Target, a bacterial arsenate reductase: MTDLTLYHNPRCSKSRGALELLEARGLTPTVVRYLETPPDAAQLERLLGKLGITARQLLRTGEDEYTSLNLADESLSQAQLIAAIAAHPKLMERPILETADKAVIGRPPEKILEILP

Starting antibody Fv, heavy chain (HC) and light chain (LC): VH: DVQLQESGPSLVKPSQTLSLTCSVTGDSVTIDDWSWIRKFPGNRLEYMGYVDKDGNTLYNPSLKSRISITRDTSKNQYYLDLNSVTTEDTATYYCANNVLDYWGQGTLVTVSA VL: DIVLTQSPATLSVTPGNSVSLSCRASQSIGLYLHWYQQKSHESPRLLIKAADLRMSGIPSRFSGSGSGTDFTLSINSVETEDFGMYFCQQSKQYPYTFGGGTKLEIK

This is the structural model for those sequences.
Amino acid sequence: MTDLTLYHNPRCSKSRGALELLEARGLTPTVVRYLETPPDAAQLERLLGKLGITARQLLRTGEDEYTSLNLADESLSQAQLIAAIAAHPKLMERPILETADKAVIGRPPEKILEILP
Amino acid sequence: DVQLQESGPSLVKPSQTLSLTCSVTGDSVTIDDWSWIRKFPGNRLEYMGYVDKDGNTLYNPSLKSRISITRDTSKNQYYLDLNSVTTEDTATYYCANNVLDYWGQGTLVTVSA
Amino acid sequence: DIVLTQSPATLSVTPGNSVSLSCRASQSIGLYLHWYQQKSHESPRLLIKAADLRMSGIPSRFSGSGSGTDFTLSINSVETEDFGMYFCQQSKQYPYTFGGGTKLEIK
């Protein structure tokens, strides 16, 4: 059984492209609209581990919250950045495809094909 | 329903800066990543670069420091500036989203004395 | 830069016949290959993404195949509205690059 989760924003062309690629292959991922149902800190920590990146690398730096929360401050810890993303899900990069043991940011969308069985 | 439309001069003199505007309608410019592409006489397409959803840029190394791509989120527009143009920069210029499935109609820019 | 070589440069065909257009990459690009159609005085239109996924609204006579370095766009029973330029494009690495194009024209 292949558990697939897609962290999705339907307004984003890369996020829609990722979903289209999965559906074209007959795959039905669990779609998490992370702006409506944000992942909590524990989920983000596991996701970052699968992605192999830091919380800082997951941040969307063009959001108002990035500036207003002073997230450019390099003294902020991984846990503080994860908490910021959990509280302000607009800060999270998308799309993300997650499997049981891997994850990838789908930029470009075709990158999600690299972690499919 | 995202739509893109290029605007700007159709004629630019050598050594000047070519400046184009892409107007985005149907969604916010901040939700996506945006590209400039050009098509030379003879049908050769060149990807010029992008500005991403965070305002960061990536440029084709072939254009070096001549290119600048910027955006104005309050006007829902993004821009191309190409410095020090020569007749070899004569092309049809397109704006597009970065997945290249929505394109503007294209604008021909001729570089001539 | 990844070079995409399209062949043939020009393909003359009688409507109703089938054709295949080739795109070869200078290094493996997996499935990061896309096909565009461009008719005179129009912008490019995305036909096929990720080597074989036909976009919504594209007629079923268009199909794509291949992976790695060798890719094919097939058009079964060419129609008169199909004449124009066809480009492949890779998204494996920046800068994105396009093939030199194949002109599909009436015989």

The site has a largely basic side, with R11, K14, R60, R94 and R107, facing the heavy chain. The light chain covers a helical surface where E20, E110 and E114 lie among L21, P108 and L113. Antibody residues carry HC or LC and are numbered sequentially along each chain; residues without a prefix are the target's. All structures here are models, so every effect on binding is a prediction, not a measurement. Each variant is compared with the template, the best design up to that point.

LC S91→L, in CDR-L3, is predicted to destabilize the complex. The serine only grazes P108 and E110, and leucine gets no closer, while neighboring LC K92 loses its salt bridge to E114. The added bulk probably unsettles the loop and offers the E110 carboxylate nothing.

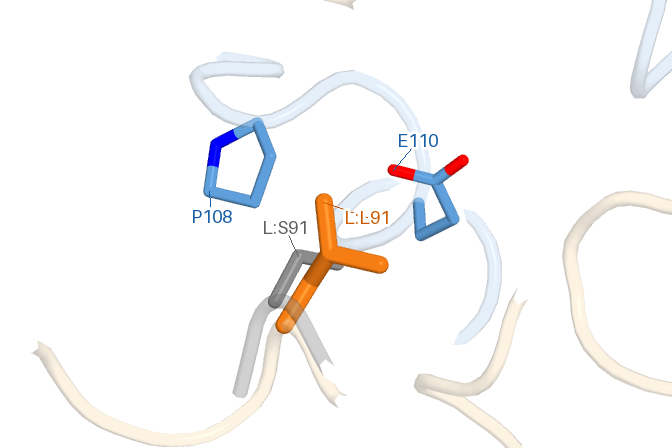
LC S91→L beside P108 and E110, with the old side chain gray, the new one orange and target residues blue. These views use one predicted model apiece and draw its polar contacts as dashes; the text counts only contacts that most of the models share.

For HC I31→L/LC Y96→F, the predicted effect is negative. In CDR-H1, leucine still rests against R11, but the backbone hydrogen bond to R94 is gone. In CDR-L3, phenylalanine gives up the tyrosine's faint contact with P108. The hydrogen bond looks the likelier cost, though the two substitutions are not separated.

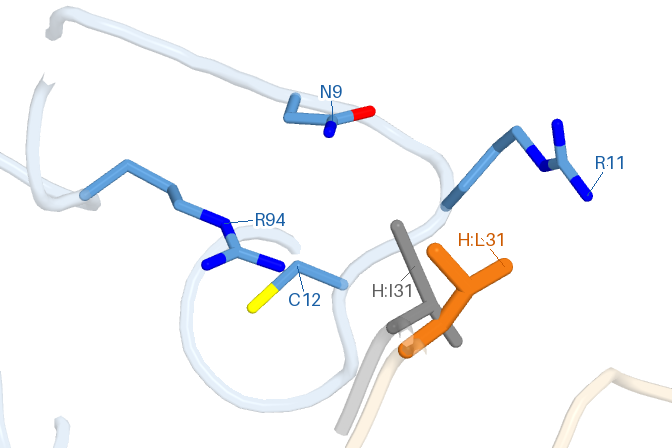
HC I31→L near N9, R11, C12 and R94.

HC D54→F, in CDR-H2, is strongly disfavored by the calculation. Aspartate lies along R60, T61 and G62 and hydrogen-bonds to the backbone of the last two, which a phenyl ring cannot do. HC K53 also loses its salt bridge to E93 and its packing against R107, and LC K92 parts from E114. This loop seems to need a compact polar partner.

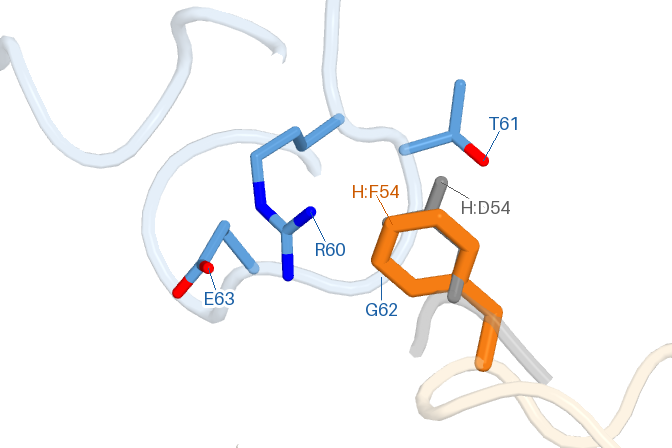
HC D54→F against R60, T61, G62 and E63.

With HC N98→D/LC S91→N, predicted affinity rises. In CDR-H3, a marginal contact with K14 becomes a salt bridge. In CDR-L3, asparagine packs against P108 and hydrogen-bonds to E110, as an amide can and the earlier leucine could not. Either substitution or both may be responsible, and the pair enters the template.

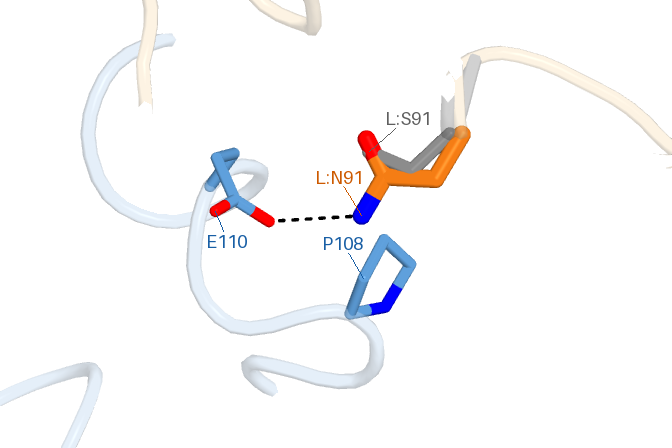
LC S91→N beside P108 and E110.

LC L53→S, in CDR-L2, leaves predicted affinity about where it was. Leucine's packing against A24 gives way to glancing contacts with L21, A24 and R25. Elsewhere HC D32 gains contacts with S13, while HC D101 comes near the like-charged E20. The leucine appears to contribute little, but it stays in the template.

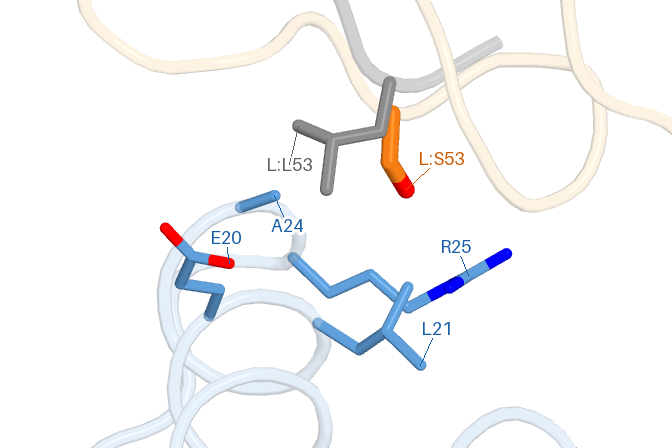
LC L53→S near E20, L21, A24 and R25.

HC D98→G is predicted to be harmful. Glycine hardly reaches K14, and the salt bridge disappears. This suggests that the aspartate does useful work, although glycine may also loosen CDR-H3.

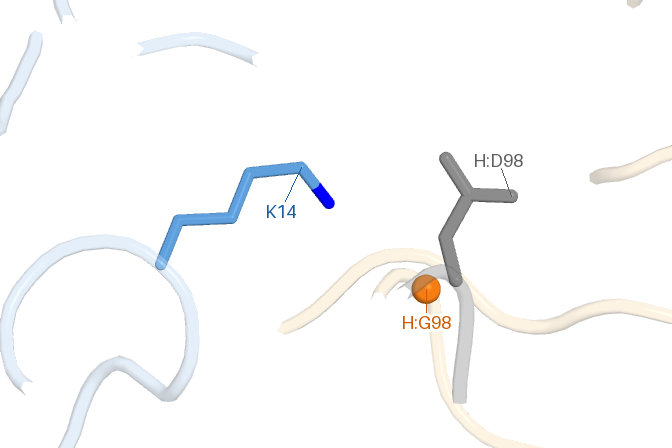
HC D98→G next to K14.

LC Y32→V, in CDR-L1, sends predicted affinity down sharply. The tyrosine spreads across P108, E110, K111 and E114 and hydrogen-bonds to E114, whereas the short valine reaches only E110. New packing between HC D98 and K14 evidently cannot make up for that much lost surface.

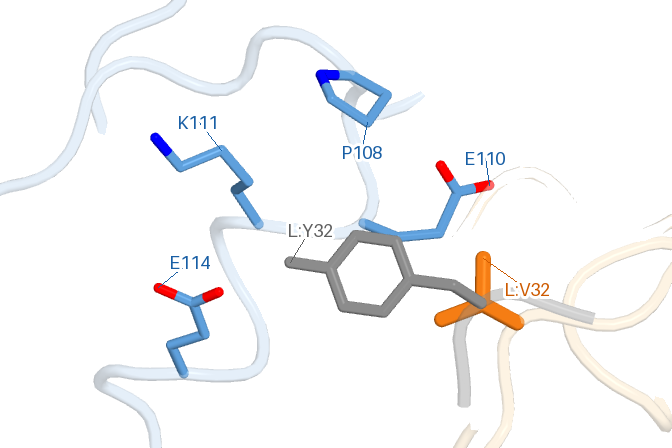
LC Y32→V among P108, E110, K111 and E114.

The calculation disfavors HC D98→E. Both acids form the salt bridge with K14, so the contacts do not explain the difference. Perhaps the extra methylene makes the same bridge more costly to hold.

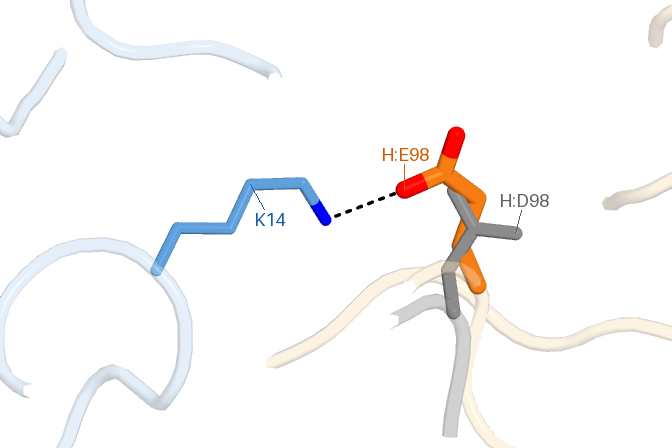
HC D98→E next to K14.

HC V99→Y, in CDR-H3, is predicted to stabilize the complex. Valine sits against S13, K14 and P109. Tyrosine keeps the last two, extends to G17 and E110, and hydrogen-bonds to E110, while HC N97 picks up a hydrogen bond to S13. The ring plausibly fills the room beside a helical glycine and brings its hydroxyl to the acid. This variant becomes the template.

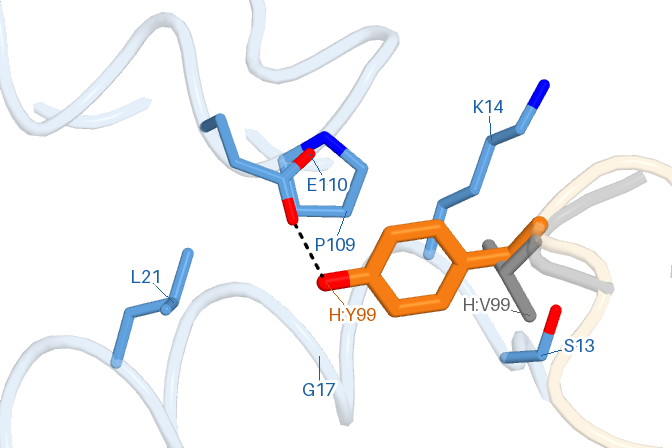
HC V99→Y among S13, K14, G17, L21, P109 and E110.

For HC Y99→T, the predicted effect is strongly negative. Threonine retains K14 and P109 but loses G17 and E110, including the hydrogen bond. A hydroxyl on so short a side chain apparently cannot span the gap.

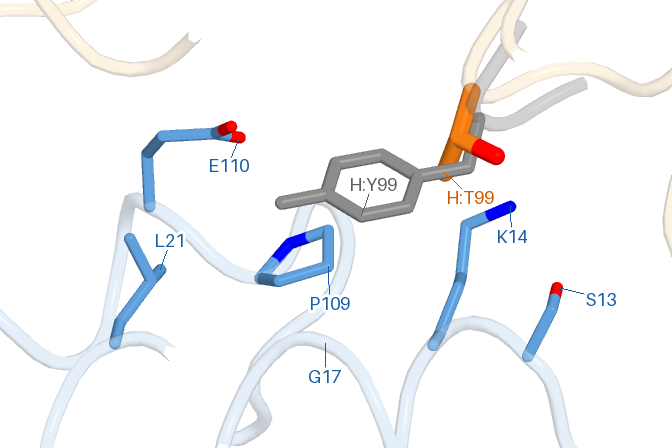
HC Y99→T among S13, K14, G17, L21, P109 and E110.

LC A50→L, in CDR-L2, is predicted to be very harmful. Alanine lies just within reach of L21, E110 and L113, and with leucine the model finds no reliable binding arrangement. Crowding is a reasonable guess, but there are no trustworthy new contacts to check it against.

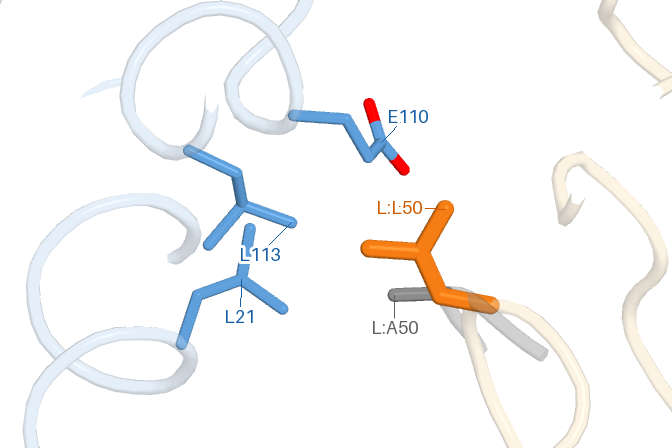
LC A50→L near L21, E110 and L113.

Predicted affinity falls with LC Y94→W, in CDR-L3. Tyrosine brushes K14, while tryptophan makes no consistent target contact. HC D32 gains a salt bridge to K14, but HC Y99 loses its packing against K14 and G17, so the larger ring may act by disturbing its neighbors.

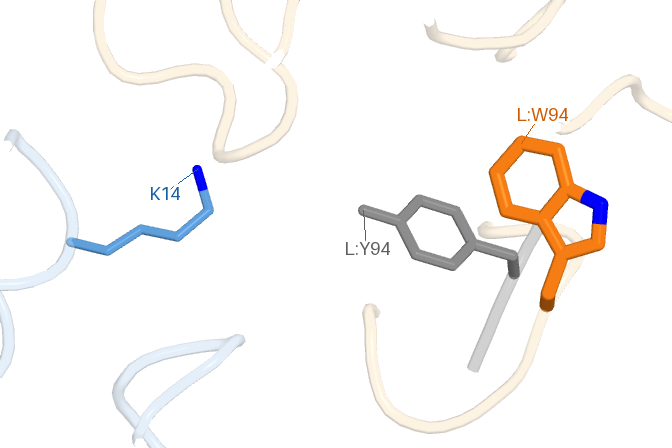
LC Y94→W near K14.

HC Y99→S is disfavored by the calculation. Serine just skims S13 and K14, giving up the ring's packing and the hydrogen bond to E110. That again points to a need for reach, though the contacts do not show why serine costs less than threonine.

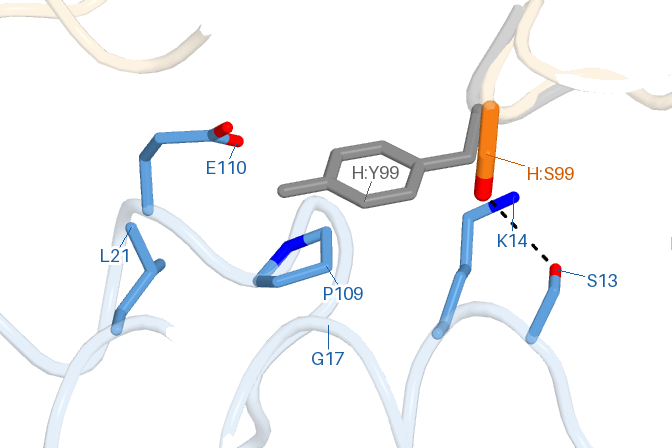
HC Y99→S among S13, K14, G17, L21, P109 and E110.

LC Y32→K is predicted to destabilize the complex severely. Lysine packs against E110 and K111 and forms a salt bridge with E114, but leaves P108 uncovered. LC K92 loses its own bridge to E114, and LC K49 lifts off L21. In effect one lysine displaces another at the acid, and a flexible chain is probably a poor stand-in for the ring.

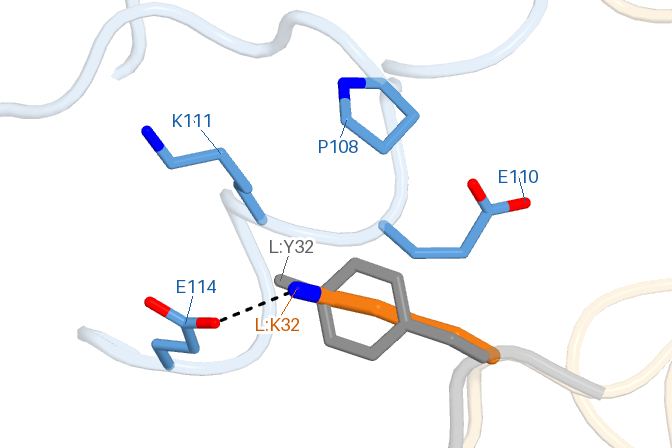
LC Y32→K among P108, E110, K111 and E114.

HC K53→R, in CDR-H2, is predicted to be helpful. Like lysine, arginine bridges to E93 and packs against R60 and R107, despite the positive charge of those two and R94. A backbone hydrogen bond with R60 now appears, and HC D54 gains a salt bridge to R60. The broad guanidinium group may settle better among the target's arginines, positioning the adjacent aspartate. The template takes this substitution.

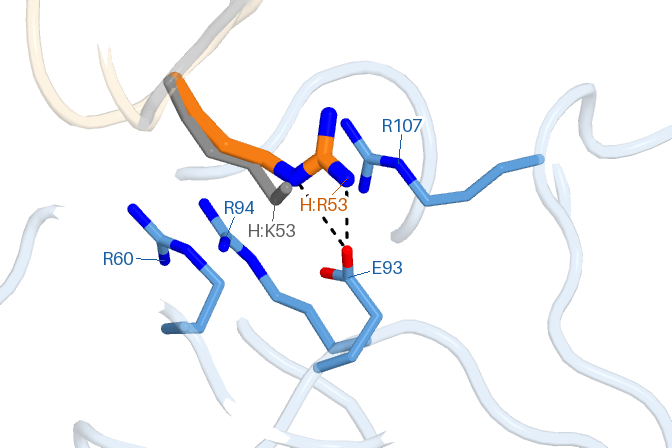
HC K53→R among R60, E93, R94 and R107.

LC Y96→N, in CDR-L3, is predicted to be harmless, with no clear gain. Only a faint contact with P108 is lost, suggesting that the target depends little on this ring. The template keeps tyrosine.

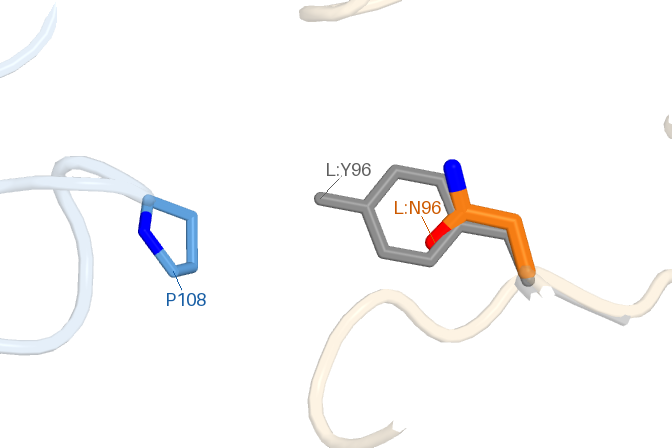
LC Y96→N near P108.

With HC D33→E, in CDR-H1, predicted affinity drops steeply. The salt bridges to K14 and R107 survive, but HC R53 loses its backbone hydrogen bond with R60, HC Y99 stops packing against E110, and LC K49 switches its salt bridge from E20 to E110. The longer acid seems to keep its partners by shifting the rest of the interface.

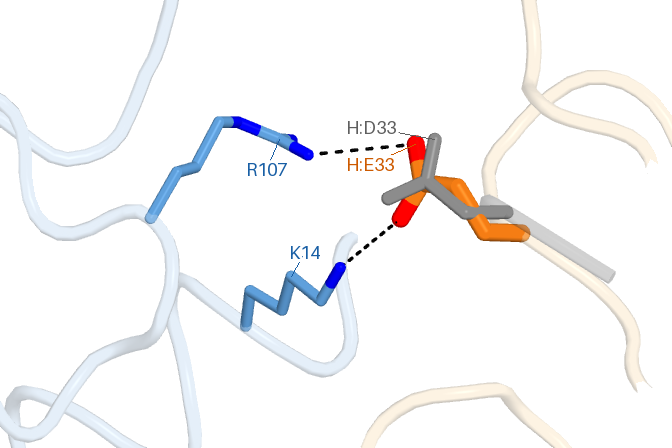
HC D33→E with K14 and R107.

The best design overall carries HC K53→R/N98→D/V99→Y and LC S91→N. Its modeled interface is confident, and it is predicted to bind far better than the starting antibody.

Final sequences: VH: DVQLQESGPSLVKPSQTLSLTCSVTGDSVTIDDWSWIRKFPGNRLEYMGYVDRDGNTLYNPSLKSRISITRDTSKNQYYLDLNSVTTEDTATYYCANDYLDYWGQGTLVTVSA VL: DIVLTQSPATLSVTPGNSVSLSCRASQSIGLYLHWYQQKSHESPRLLIKAADLRMSGIPSRFSGSGSGTDFTLSINSVETEDFGMYFCQQNKQYPYTFGGGTKLEIK

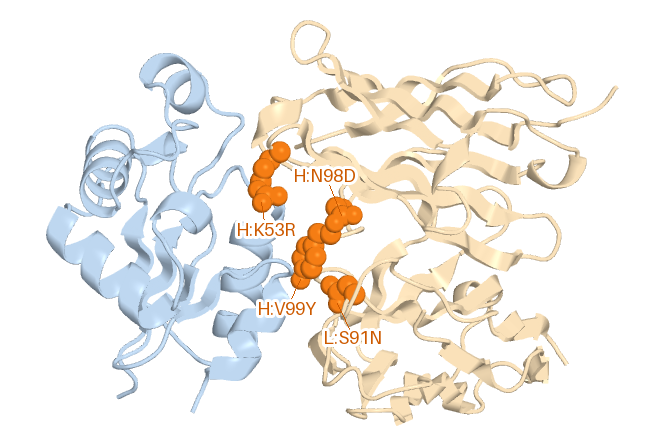
The final complex, with the target pale blue, the antibody pale orange and the side chains that differ from the start as orange spheres.

On the basic side of this target, the predictions favor short acids: aspartate at HC 33 for K14 and R107, at HC 98 for K14, and at HC 54 for R60 and the adjoining backbone. Arginine is preferred to lysine at HC 53, where it pairs with E93. Across the helices they favor tyrosines that both pack and hydrogen-bond, at HC 99 toward E110 and at LC 32 toward E114. Asparagine at LC 91 fits P108 and E110, though its separate contribution is unknown. HC D27 and HC I31 against R11, and the LC K49 and LC K92 salt bridges to E20 and E114, add further support in the model.

The calculation argues against lengthening HC D33 or HC D98 to glutamate, shrinking either interface tyrosine, or trading the LC Y32 ring for a charge. It also disfavors added hydrophobic bulk at HC 54, LC 50, LC 91 and LC 94, while LC 53 and LC 96 appear to tolerate smaller polar residues. Here, matching the target's charge is predicted to pay only when the side chain's length and shape fit as well.